Target, a bacterial DUF2442 domain-containing protein: MDRATPLIRSVATPAHARVSIDASDGNRYEADLSSLSAVYCFPPDAAEWSRVSIDSDGLALVWASGFEVHVDQIIGLATRAEPIASRMVRS

Starting antibody Fv: VH: EVQLVESGGGLIQPGGSLRLSCVVSGFTIRFVYMSWIRQAPGKGLEWVSVIKLTGTTFYADSVKGRFTISRDSSQNTLYLQMNSLRAEDTAVYYCARYDENGAAWGQGTLVTVSS VL: DIQMTQSPSPLSASVGDRVTITCQASQDIYKQLNWYQQKPGKAPKLLIHDASTLQAGVPSRFSGSGSGTDFTFTISSLQPEDIATYYCQQIFKPPLTFGGGTKVEIK

Predicted starting complex, target first:
Amino acid sequence: MDRATPLIRSVATPAHARVSIDASDGNRYEADLSSLSAVYCFPPDAAEWSRVSIDSDGLALVWASGFEVHVDQIIGLATRAEPIASRMVRS
Amino acid sequence: EVQLVESGGGLIQPGGSLRLSCVVSGFTIRFVYMSWIRQAPGKGLEWVSVIKLTGTTFYADSVKGRFTISRDSSQNTLYLQMNSLRAEDTAVYYCARYDENGAAWGQGTLVTVSS
Amino acid sequence: DIQMTQSPSPLSASVGDRVTITCQASQDIYKQLNWYQQKPGKAPKLLIHDASTLQAGVPSRFSGSGSGTDFTFTISSLQPEDIATYYCQQIFKPPLTFGGGTKVEIK
């Protein structure tokens, strides 16, 4: 099934070089982005890693350092993907 | 496989313009950082420009205002528009990709700026 | 701008020698440094990123170390195919400057 690229709805930074995102496709992705340390402006420590935001169109994460990653890269590097828990399941 | 192929180099007089192209395959150009790096004959490497995922660009001071990096994601092509060329712009120009697999470089295209 | 000072340049060594190349940044770049190998007539090849992380397929005789401003690249036992010019590059912030290069030759 062909779908539009998922949008990033929320982001957490559980450890340096790691992200957890909730995506518009109804899944949570956990990814290790440490392989991207070869890419320009990679945040060098946990403090700079936490300074992340979601780009205005929801397709990328952007760090205060200027480092960026696209949602498709995050999904491609994901070590876990799982459905987001919801109130409907519990209701 | 990943391939980067530069083209558009050649001989040009000072003050002229050229547009370099880098056609890529094996990855989607929009999802990676793309750079131009140059090397004057017998000299070292000089970083020229980068375009980031969101389209934000940066330039070396030596080319700022004269060179423009851009991309066309539908053709998987990176460009370098070079205006007001000077003799010191003579170099082999490489395009490079930076992503989770590190860096991959093309074979380069020679630009010669000479009277 | 961050200046990258690379030494020695040039370097002559015998097959089997330990080769050490250093790179010094003009300000703290953490570990945001790449090492490249360039053979004559060829494009540069990334060997090491993040100061010490070896690229896939790169022989284990190559290594890197350092952080902050002082970085070292080592070939533990020089092979004939290692004749090349080696460059460091800081990837911390634009302009993403290279060192001047170290040409390694067999004596």
């Amino acid at each position: 099934m062909d779908r539009a690229t998922p949008l990033i709805r929320s982001v957490a930074t559980p450890a340096h070089a790691r992200v957890s995102i909730d995506a518009s496709d109804g899944n949570r992705y956990e990814a290790d982005l440490s392989s991207l340390s070869a890419v320009y402006c990679f945040p060098p420590d946990a403090a700079e890693w936490s300074r992340v935001s979601i780009d205005s169109d929801g397709l990328a994460l952007v760090w205060a350092s200027g480092f960026e990653v696209h949602v498709d890269q995050i999904i491609g590097l994901a070590t876990r993907a799982e459905p987001i828990a919801s109130r409907m399941v519990r209701s | 496989e990943v391939q980067l192929v530069e083209s558009g180099g050649g001989l040009i007089q000072p003050g002229g313009s050229l547009r370099l192209s880098c056609v890529v395959s094996g990855f989607t150009i929009r999802f990676v950082y793309m750079s131009w790096i140059r090397q004057a004959p017998g000299k070292g490497l000089e970083w020229v420009s980068v375009i980031k995922l969101t389209g934000t660009t940066f330039y070396a001071d030596s080319v700022k205002g004269r060179f423009t990096i851009s991309r066309d994601s539908s053709q998987n092509t990176l460009y370098l528009q070079m205006n007001s060329l000077r003799a010191e712009d003579t170099a082999v120009y490489y395009c490079a990709r930076y992503d989770e697999n590190g860096a991959a470089w093309g074979q380069g295209t020679l630009v010669t700026v000479s009277s | 701008d961050i200046q990258m000072t690379q030494s020695p340049s040039p370097l002559s060594a015998s097959v089997g020698d330990r080769v050490t190349i250093t790179c010094q940044a003009s300000q703290d770049i953490y570990k945001q440094l790449n090492w490249y190998q360039q053979k004559p007539g060829k494009a540069p090849k990334l060997l090491i990123h993040d100061a010490s992380t070896l690229q896939a397929g790169v022989p284990s005789r190559f290594s890197g170390s350092g952080s902050g401003t002082d970085f070292t690249f080592t070939i533990s036992s020089l092979q004939p195919e290692d004749i090349a010019t080696y460059y460091c590059q800081q990837i911390f912030k634009p302009p993403l400057t290279f060192g001047g290069g170290t040409k390694v030759e067999i004596k």

The site spans a target loop around V39 to D45, the helical stretch S35 to A38 before it, and the strand G66 to H70, with D55, D72 and Q73 nearby. At the start, target Y40 sits among heavy Y33, S35, V50 and Y98 and light I91 and L96. Heavy CDR-H2 meets the strand at target E68, while the light chain reaches along the loop to target P44.

Numbering is sequential along each chain, and antibody residues are marked heavy or light. All structures and outcomes here are computed rather than measured.

## Trial 1

Heavy T54K and Y98I with light D50L are predicted to be deleterious. In the parent, heavy T54 hydrogen-bonds to target E68, heavy Y98 packs against and hydrogen-bonds to target Y40, and light D50 grazes target S37. The variant cannot be placed reliably, so loss of those interactions is only a possible explanation. The starting design remains the parent.

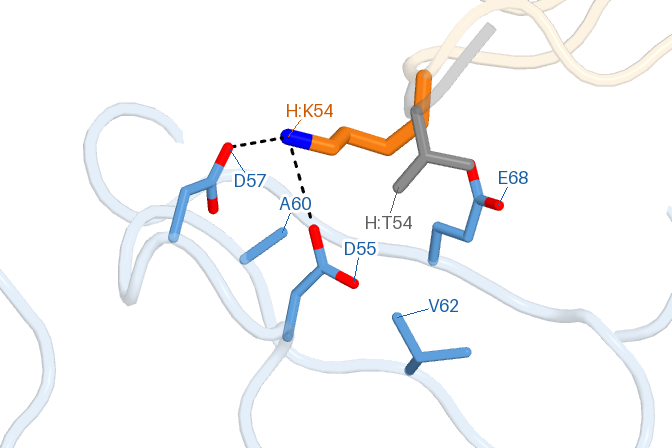
Heavy T54K near target D55 and E68, with the old side chain in gray, the new one in orange and target residues in blue. The close-ups each come from a single predicted structure, whose polar contacts are dashed; the text goes by what most predictions agree on, which may be fewer bonds.

## Trial 2

The pair heavy Y98M and light I91F is predicted to be strongly deleterious. Both original residues lie against target Y40, and light I91 also shares a backbone hydrogen bond with target C41. Reshaping two walls of the pocket around that tyrosine may spoil the fit, but there is no dependable model of the complex to check.

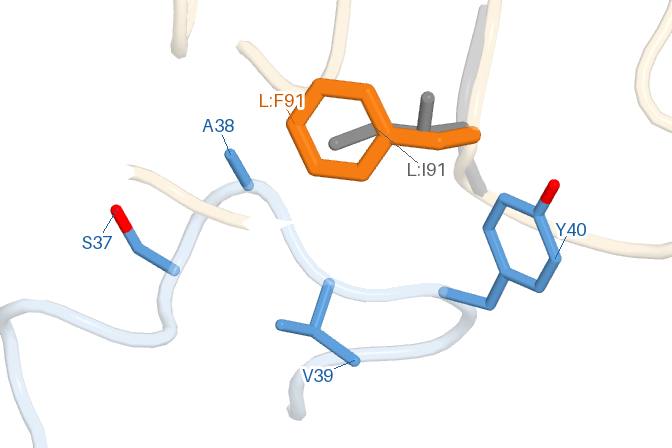
Light I91F beside target S37, A38, V39 and Y40.

## Trial 3

Heavy F31Y and K52L with light P94L are predicted to be strongly beneficial. Heavy Y31 stays against target H70 and gains packing and a hydrogen bond with D72, giving up a backbone bond to Q73. Heavy L52 trades the lysine's salt bridge to target E68 and hydrogen bond to G66 for packing on both. Light L94 rests on target C41, which the proline hardly reached.

Elsewhere, heavy Y33 gains packing on target E68, heavy T54 reaches target D55, and light D50 hydrogen-bonds to target S37. Closer packing plausibly outweighs the lost charge pair, though no mutation can be credited alone. All three carry forward.

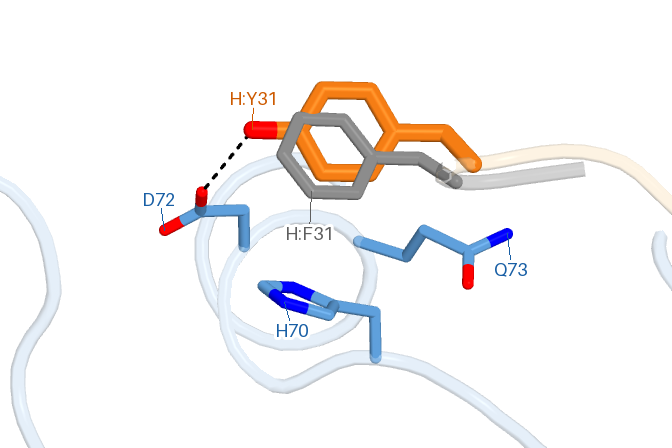
Heavy F31Y with target H70, D72 and Q73.

## Trial 4

Combining heavy Y33H and Y98F with light D50Y is predicted to be neutral. Heavy H33 keeps the tyrosine's packing and its hydrogen bond to the target E68 backbone, adding another to Y40. Heavy F98 still covers target Y40, suggesting that the hydroxyl there is dispensable. Light Y50 replaces a hydrogen bond to target S37 with packing. The parent is kept.

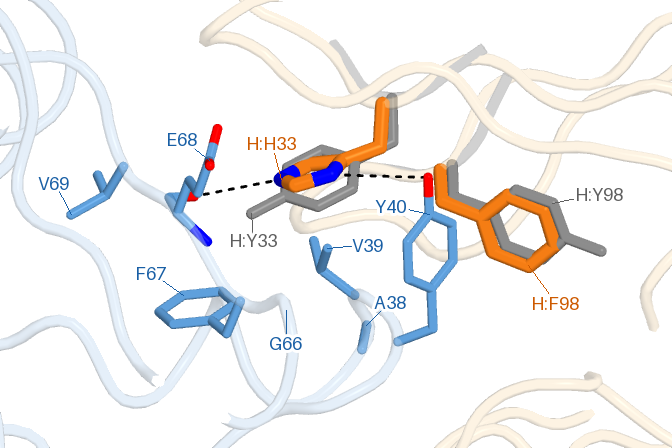
Heavy Y33H and Y98F around target V39, Y40 and E68.

## Trial 5

For heavy Y33V and Y98W with light H49W, the prediction is strongly deleterious. Heavy V33 retains target Y40 but loses V39 and E68, including the backbone hydrogen bond. Heavy W98 comes away from target Y40. In the framework, light W49 extends from target A38 to S37, while light D50 loses its bond to that serine. Poorer coverage of the loop and strand is a likely cost.

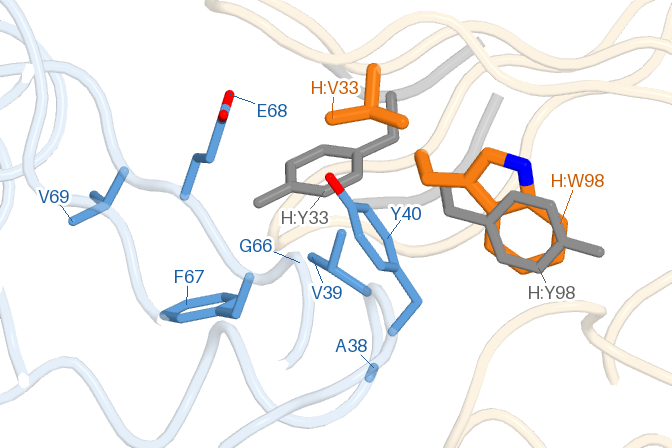
Heavy Y33V and Y98W near target A38, V39, Y40 and E68.

## Trial 6

Heavy S35F, Y98W and D99F together are predicted to be strongly deleterious. Heavy F35 packs against target Y40, which the serine only skimmed, and heavy L52 gains contact there too. However, heavy W98 again loses target Y40, and heavy F99, like the aspartate before it, scarcely meets the target. Three larger side chains may be more than this region can accommodate.

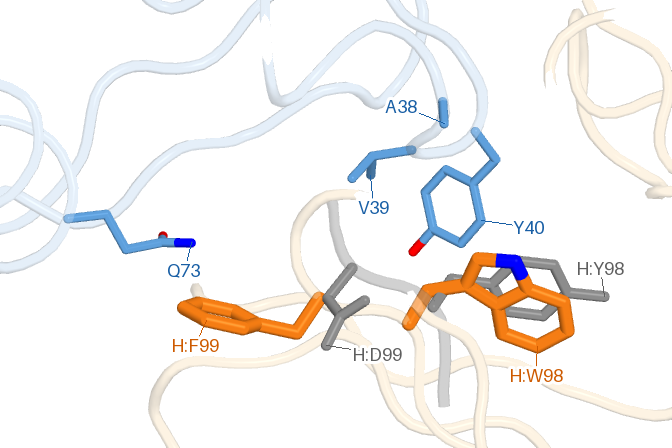
Heavy Y98W and D99F with target A38, V39, Y40 and Q73.

## Trial 7

Heavy Y98E with light L94V is predicted to be strongly deleterious. Heavy E98 still touches target Y40, but offers it a charged group in place of a ring. The shorter light V94 largely withdraws from target C41. Heavy Y33, V50 and E100 lose packing on target E68, Y40 and S35 respectively. A new hydrogen bond from light Y30 to target D45 apparently cannot offset this loosening.

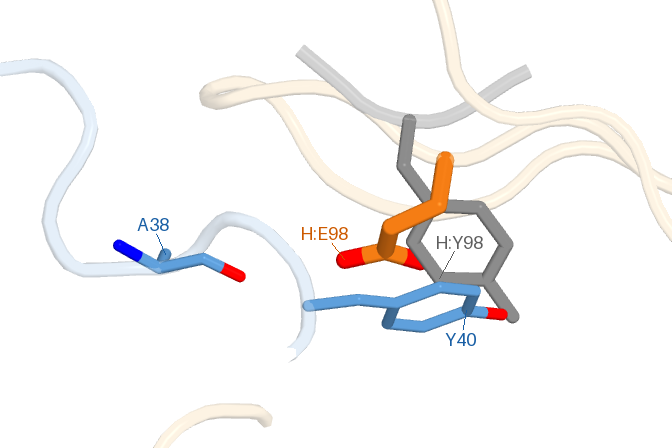
Heavy Y98E beside target A38 and Y40.

## Trial 8

The mutations heavy I51L and light L94I are predicted to be beneficial. Heavy 51 goes from no consistent contact to brushing target Y40, and its neighbour, heavy L52, now packs on that ring. Light I94 holds target C41 as leucine did. A subtle repositioning of CDR-H2 could explain the gain, although the two mutations are not separated. This variant becomes the parent.

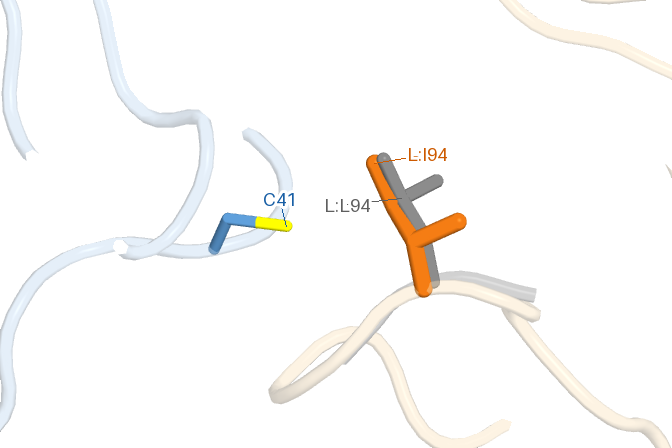
Light L94I next to target C41.

## Trial 9

Heavy L52Y with light F92I comes out neutral in the prediction. Heavy Y52 preserves the leucine's contacts, adds target F67, and hydrogen-bonds to the backbones of Y40 and G66. Light I92 stays on target P44. Heavy Y98 gains target V39 and light Y30 bonds to target D45, but light Q32 loses packing on target F42. The extra contacts bring no clear advantage, and the parent stays.

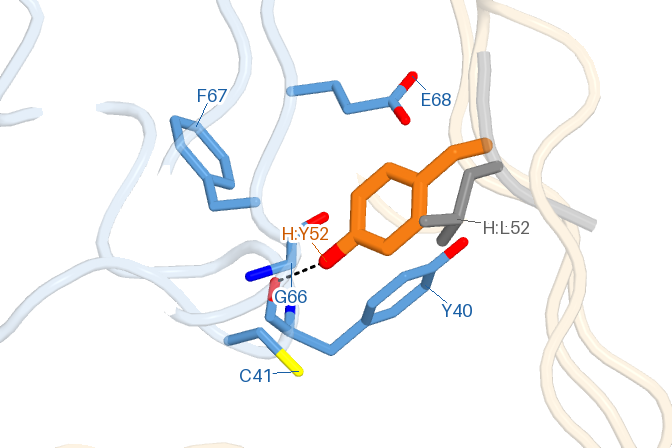
Heavy L52Y among target Y40, G66, F67 and E68.

## Trial 10

Introducing heavy L52F, light Y30F and light K93F is predicted to be strongly deleterious. In the parent, heavy L52 spans target Y40, G66 and E68, light Y30 lies on target P44, and light K93 just reaches target C41. No trustworthy arrangement emerges for the variant, leaving the cause open. Since tyrosine was tolerated at heavy 52, ring size alone is an unlikely explanation.

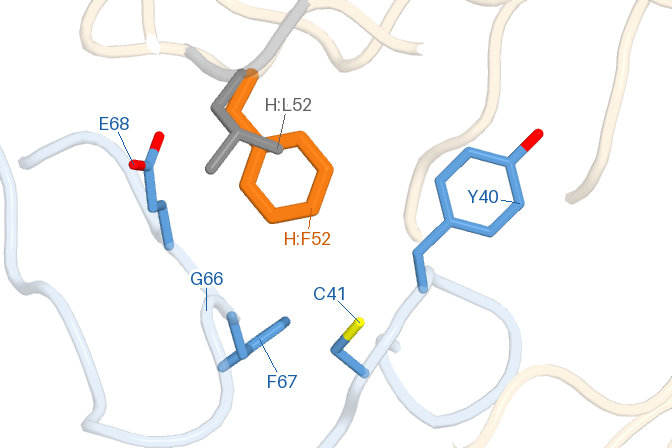
Heavy L52F near target Y40, G66, F67 and E68.

## Trial 11

Heavy Y31F, T54R and T56R are predicted to be strongly deleterious. Heavy F31 loses the hydrogen bond to target D72 and packing on H70, regaining a backbone bond to Q73. Heavy R54 forms a salt bridge with target D55 but gives up the threonine's side-chain hydrogen bond to E68. Heavy 56 remains peripheral, and heavy L52 slips off target Y40. Any of these losses could contribute.

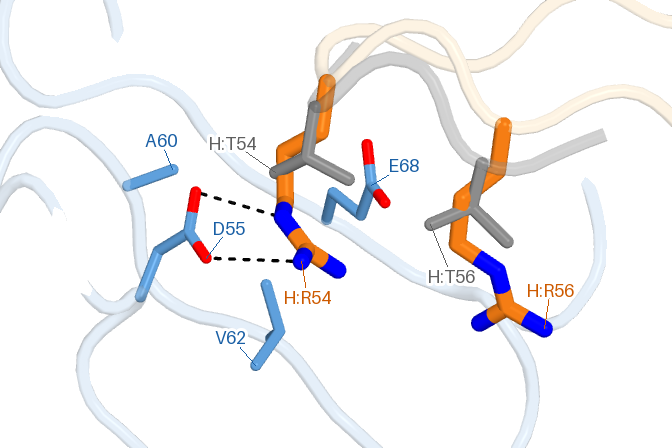
Heavy T54R and T56R with target D55, A60, V62 and E68.

## Trial 12

Paired with light I94L, heavy T54R is predicted to be strongly deleterious. The arginine forms salt bridges with both target D55 and E68, replacing the threonine's side-chain hydrogen bond. Light L94 maintains contact with target C41 and served well in an earlier parent, so suspicion falls mainly on the arginine. A short, well-placed hydroxyl may suit this acidic patch better than a long, flexible cation.

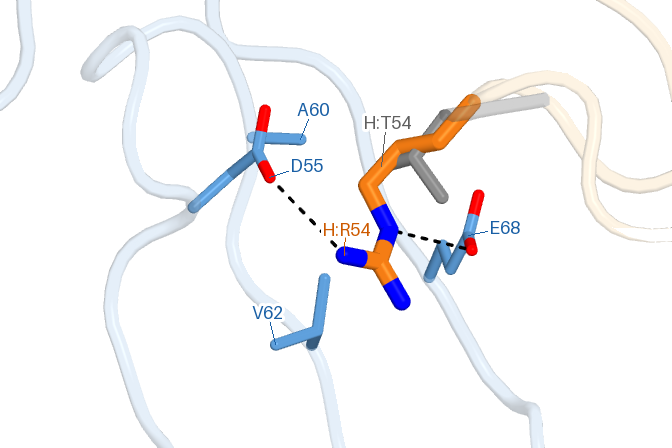
Heavy T54R beside target D55, A60, V62 and E68.

## Trial 13

Heavy T54R and E100L are predicted to be strongly deleterious as a pair. Heavy L100 extends its packing from target S35 to L36, and heavy S35 gains contacts with target Y40 as heavy L52 loses them. Heavy R54 again exchanges the side-chain bond to target E68 for a salt bridge to D55. Although never tested alone, this arginine is common to three large setbacks.

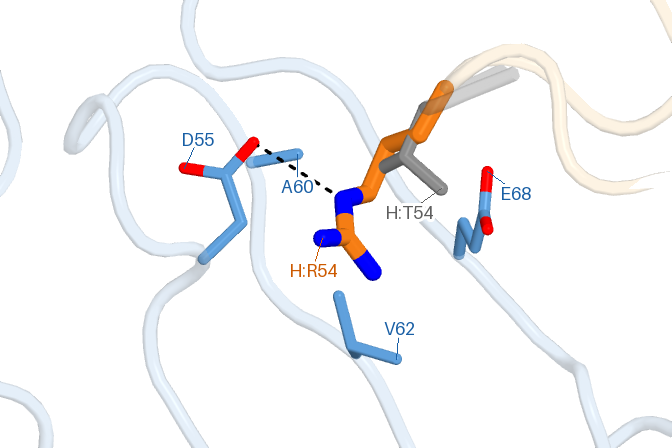
Heavy T54R shown with target D55, A60, V62 and E68.

## Trial 14

Heavy M34Y with light F92I and I94L is predicted to be beneficial. Heavy 34, previously only close to target Y40, now hydrogen-bonds to it through its own backbone, so the new ring may act by positioning CDR-H1. Light I92 and L94 keep the contacts with target P44 and C41.

Heavy Y98 adds target V39 and light Y30 bonds to target D45. Both gains also accompanied light F92I in neutral trial 9, which points tentatively to heavy Y34 as the difference. All three mutations enter the parent.

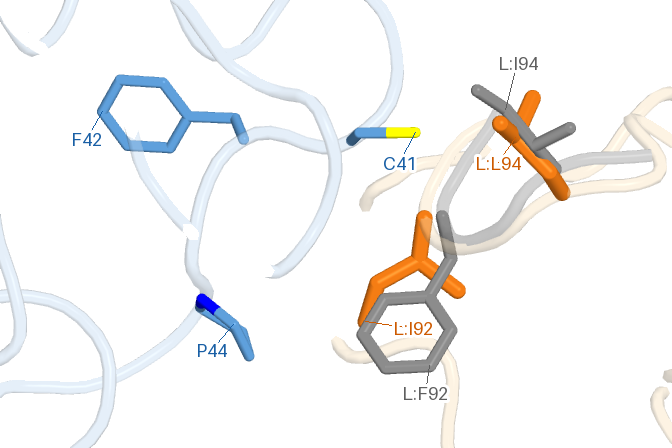
Light F92I and I94L along target C41, F42 and P44.

## Trial 15

The combination of heavy Y33F and light I92V is predicted to be strongly deleterious. Without its hydroxyl, heavy 33 loses hydrogen bonds to the target E68 backbone and Q73, along with packing on Q73. Light V92 still meets target P44, while heavy Y98 loses target V39. The missing hydrogen bonds are the likeliest cause, consistent with the tolerated histidine of trial 4, which kept the backbone bond.

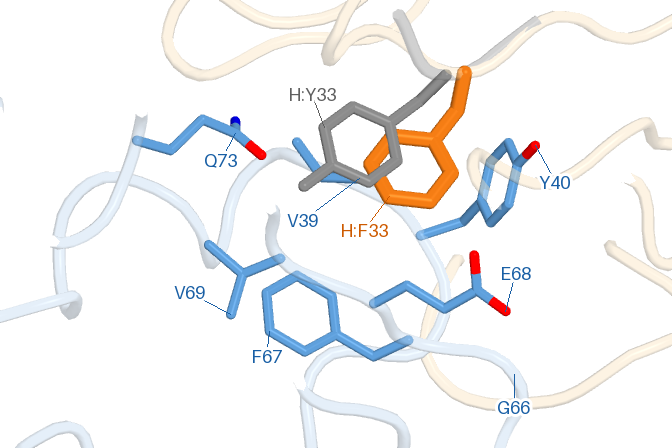
Heavy Y33F among target V39, Y40, E68 and Q73.

## Trial 16

Heavy R30P and light L94P are predicted to be strongly deleterious. Heavy 30 loses only a glancing contact with target D72, and light P94 still lies on target C41. The larger changes are indirect: heavy Y33 loses its bond to target Q73, and heavy Y34 and L52 lose their bond and packing with target Y40. Proline's restricted backbone may distort the loops presenting these residues.

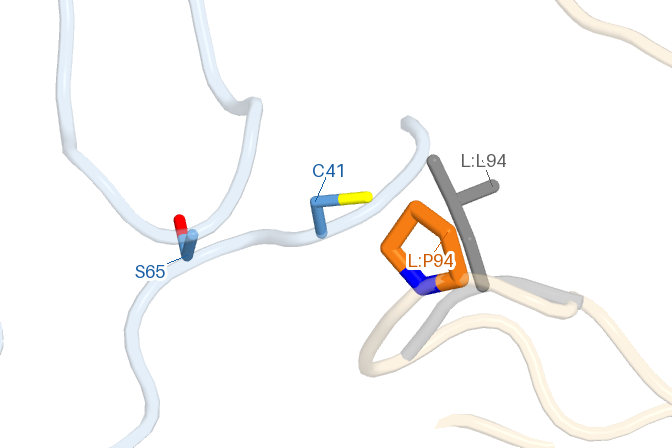
Light L94P near target C41 and S65.

## Trial 17

With heavy V50R and L53R plus light D50N, the predicted effect is strongly deleterious. Heavy R53 gains a salt bridge to target D55 but sheds the leucine's packing on E68 and V69. Heavy R50 stays against target Y40, while heavy Y33 and L52 lose that ring and heavy T54 loses packing on target E68. Light N50 nearly leaves target S37. The long, charged side chains probably disrupt a closely packed surface. The parent is unchanged.

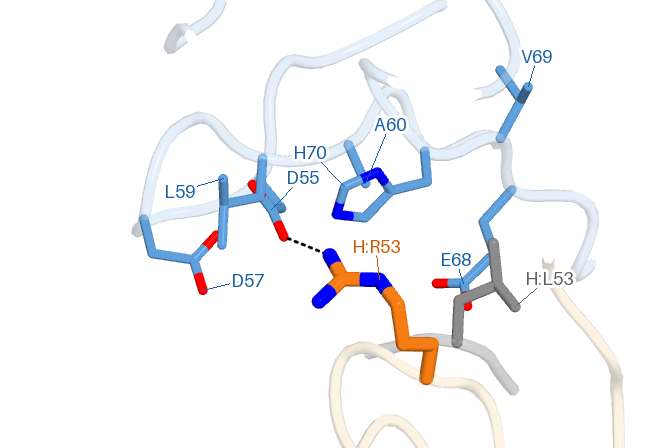
Heavy L53R with target D55, E68, V69 and H70.

## The resulting design

The best design comes from trial 14. It carries heavy F31Y, M34Y, I51L and K52L with light F92I and P94L. Together these are predicted to be strongly beneficial relative to the start, and the interface is modelled with confidence.

Final sequence: VH: EVQLVESGGGLIQPGGSLRLSCVVSGFTIRYVYYSWIRQAPGKGLEWVSVLLLTGTTFYADSVKGRFTISRDSSQNTLYLQMNSLRAEDTAVYYCARYDENGAAWGQGTLVTVSS VL: DIQMTQSPSPLSASVGDRVTITCQASQDIYKQLNWYQQKPGKAPKLLIHDASTLQAGVPSRFSGSGSGTDFTFTISSLQPEDIATYYCQQIIKLPLTFGGGTKVEIK

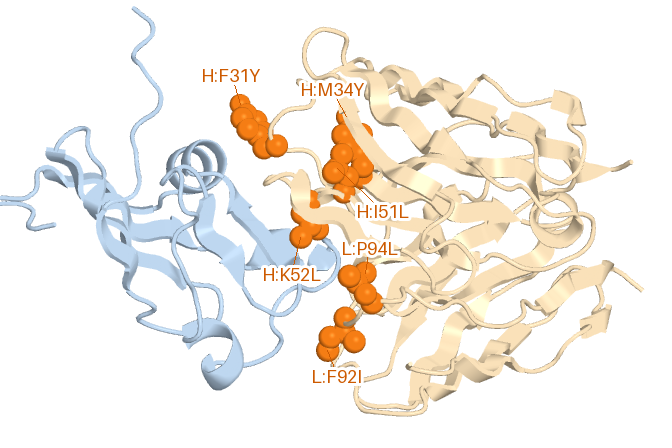
The whole final complex, with the target in pale blue, the antibody in pale orange and side chains that differ from the start as orange spheres.

## What this target wants

The predictions favor a snug, uncharged enclosure for target Y40, built from heavy Y33, V50, L52 and Y98 and light I91 and L96, with a backbone hydrogen bond from heavy Y34. Heavy 33 appears to need a ring that can also hydrogen-bond to the target E68 backbone, as tyrosine and histidine do. Heavy 98 suits tyrosine or phenylalanine.

Along the strand, the favored residues are leucine at heavy 53 and threonine at heavy 54, both bonding to target E68 through their backbones, with the threonine adding its hydroxyl. Heavy Y31 covers target H70, D72 and Q73. On the light chain, leucine or isoleucine at 94 suits target C41, isoleucine or phenylalanine at 92 suits target P44, and light Y30, Q32 and D50 supply surrounding hydrogen bonds.

The predictions disfavor variants with positive charge at heavy 50, 53 or 54, even where salt bridges form. They also disfavor those with tryptophan or a nonaromatic residue at heavy 98, valine or phenylalanine at heavy 33, or prolines at heavy 30 and light 94. Because every trial combines mutations, each preference for a single position remains an inference.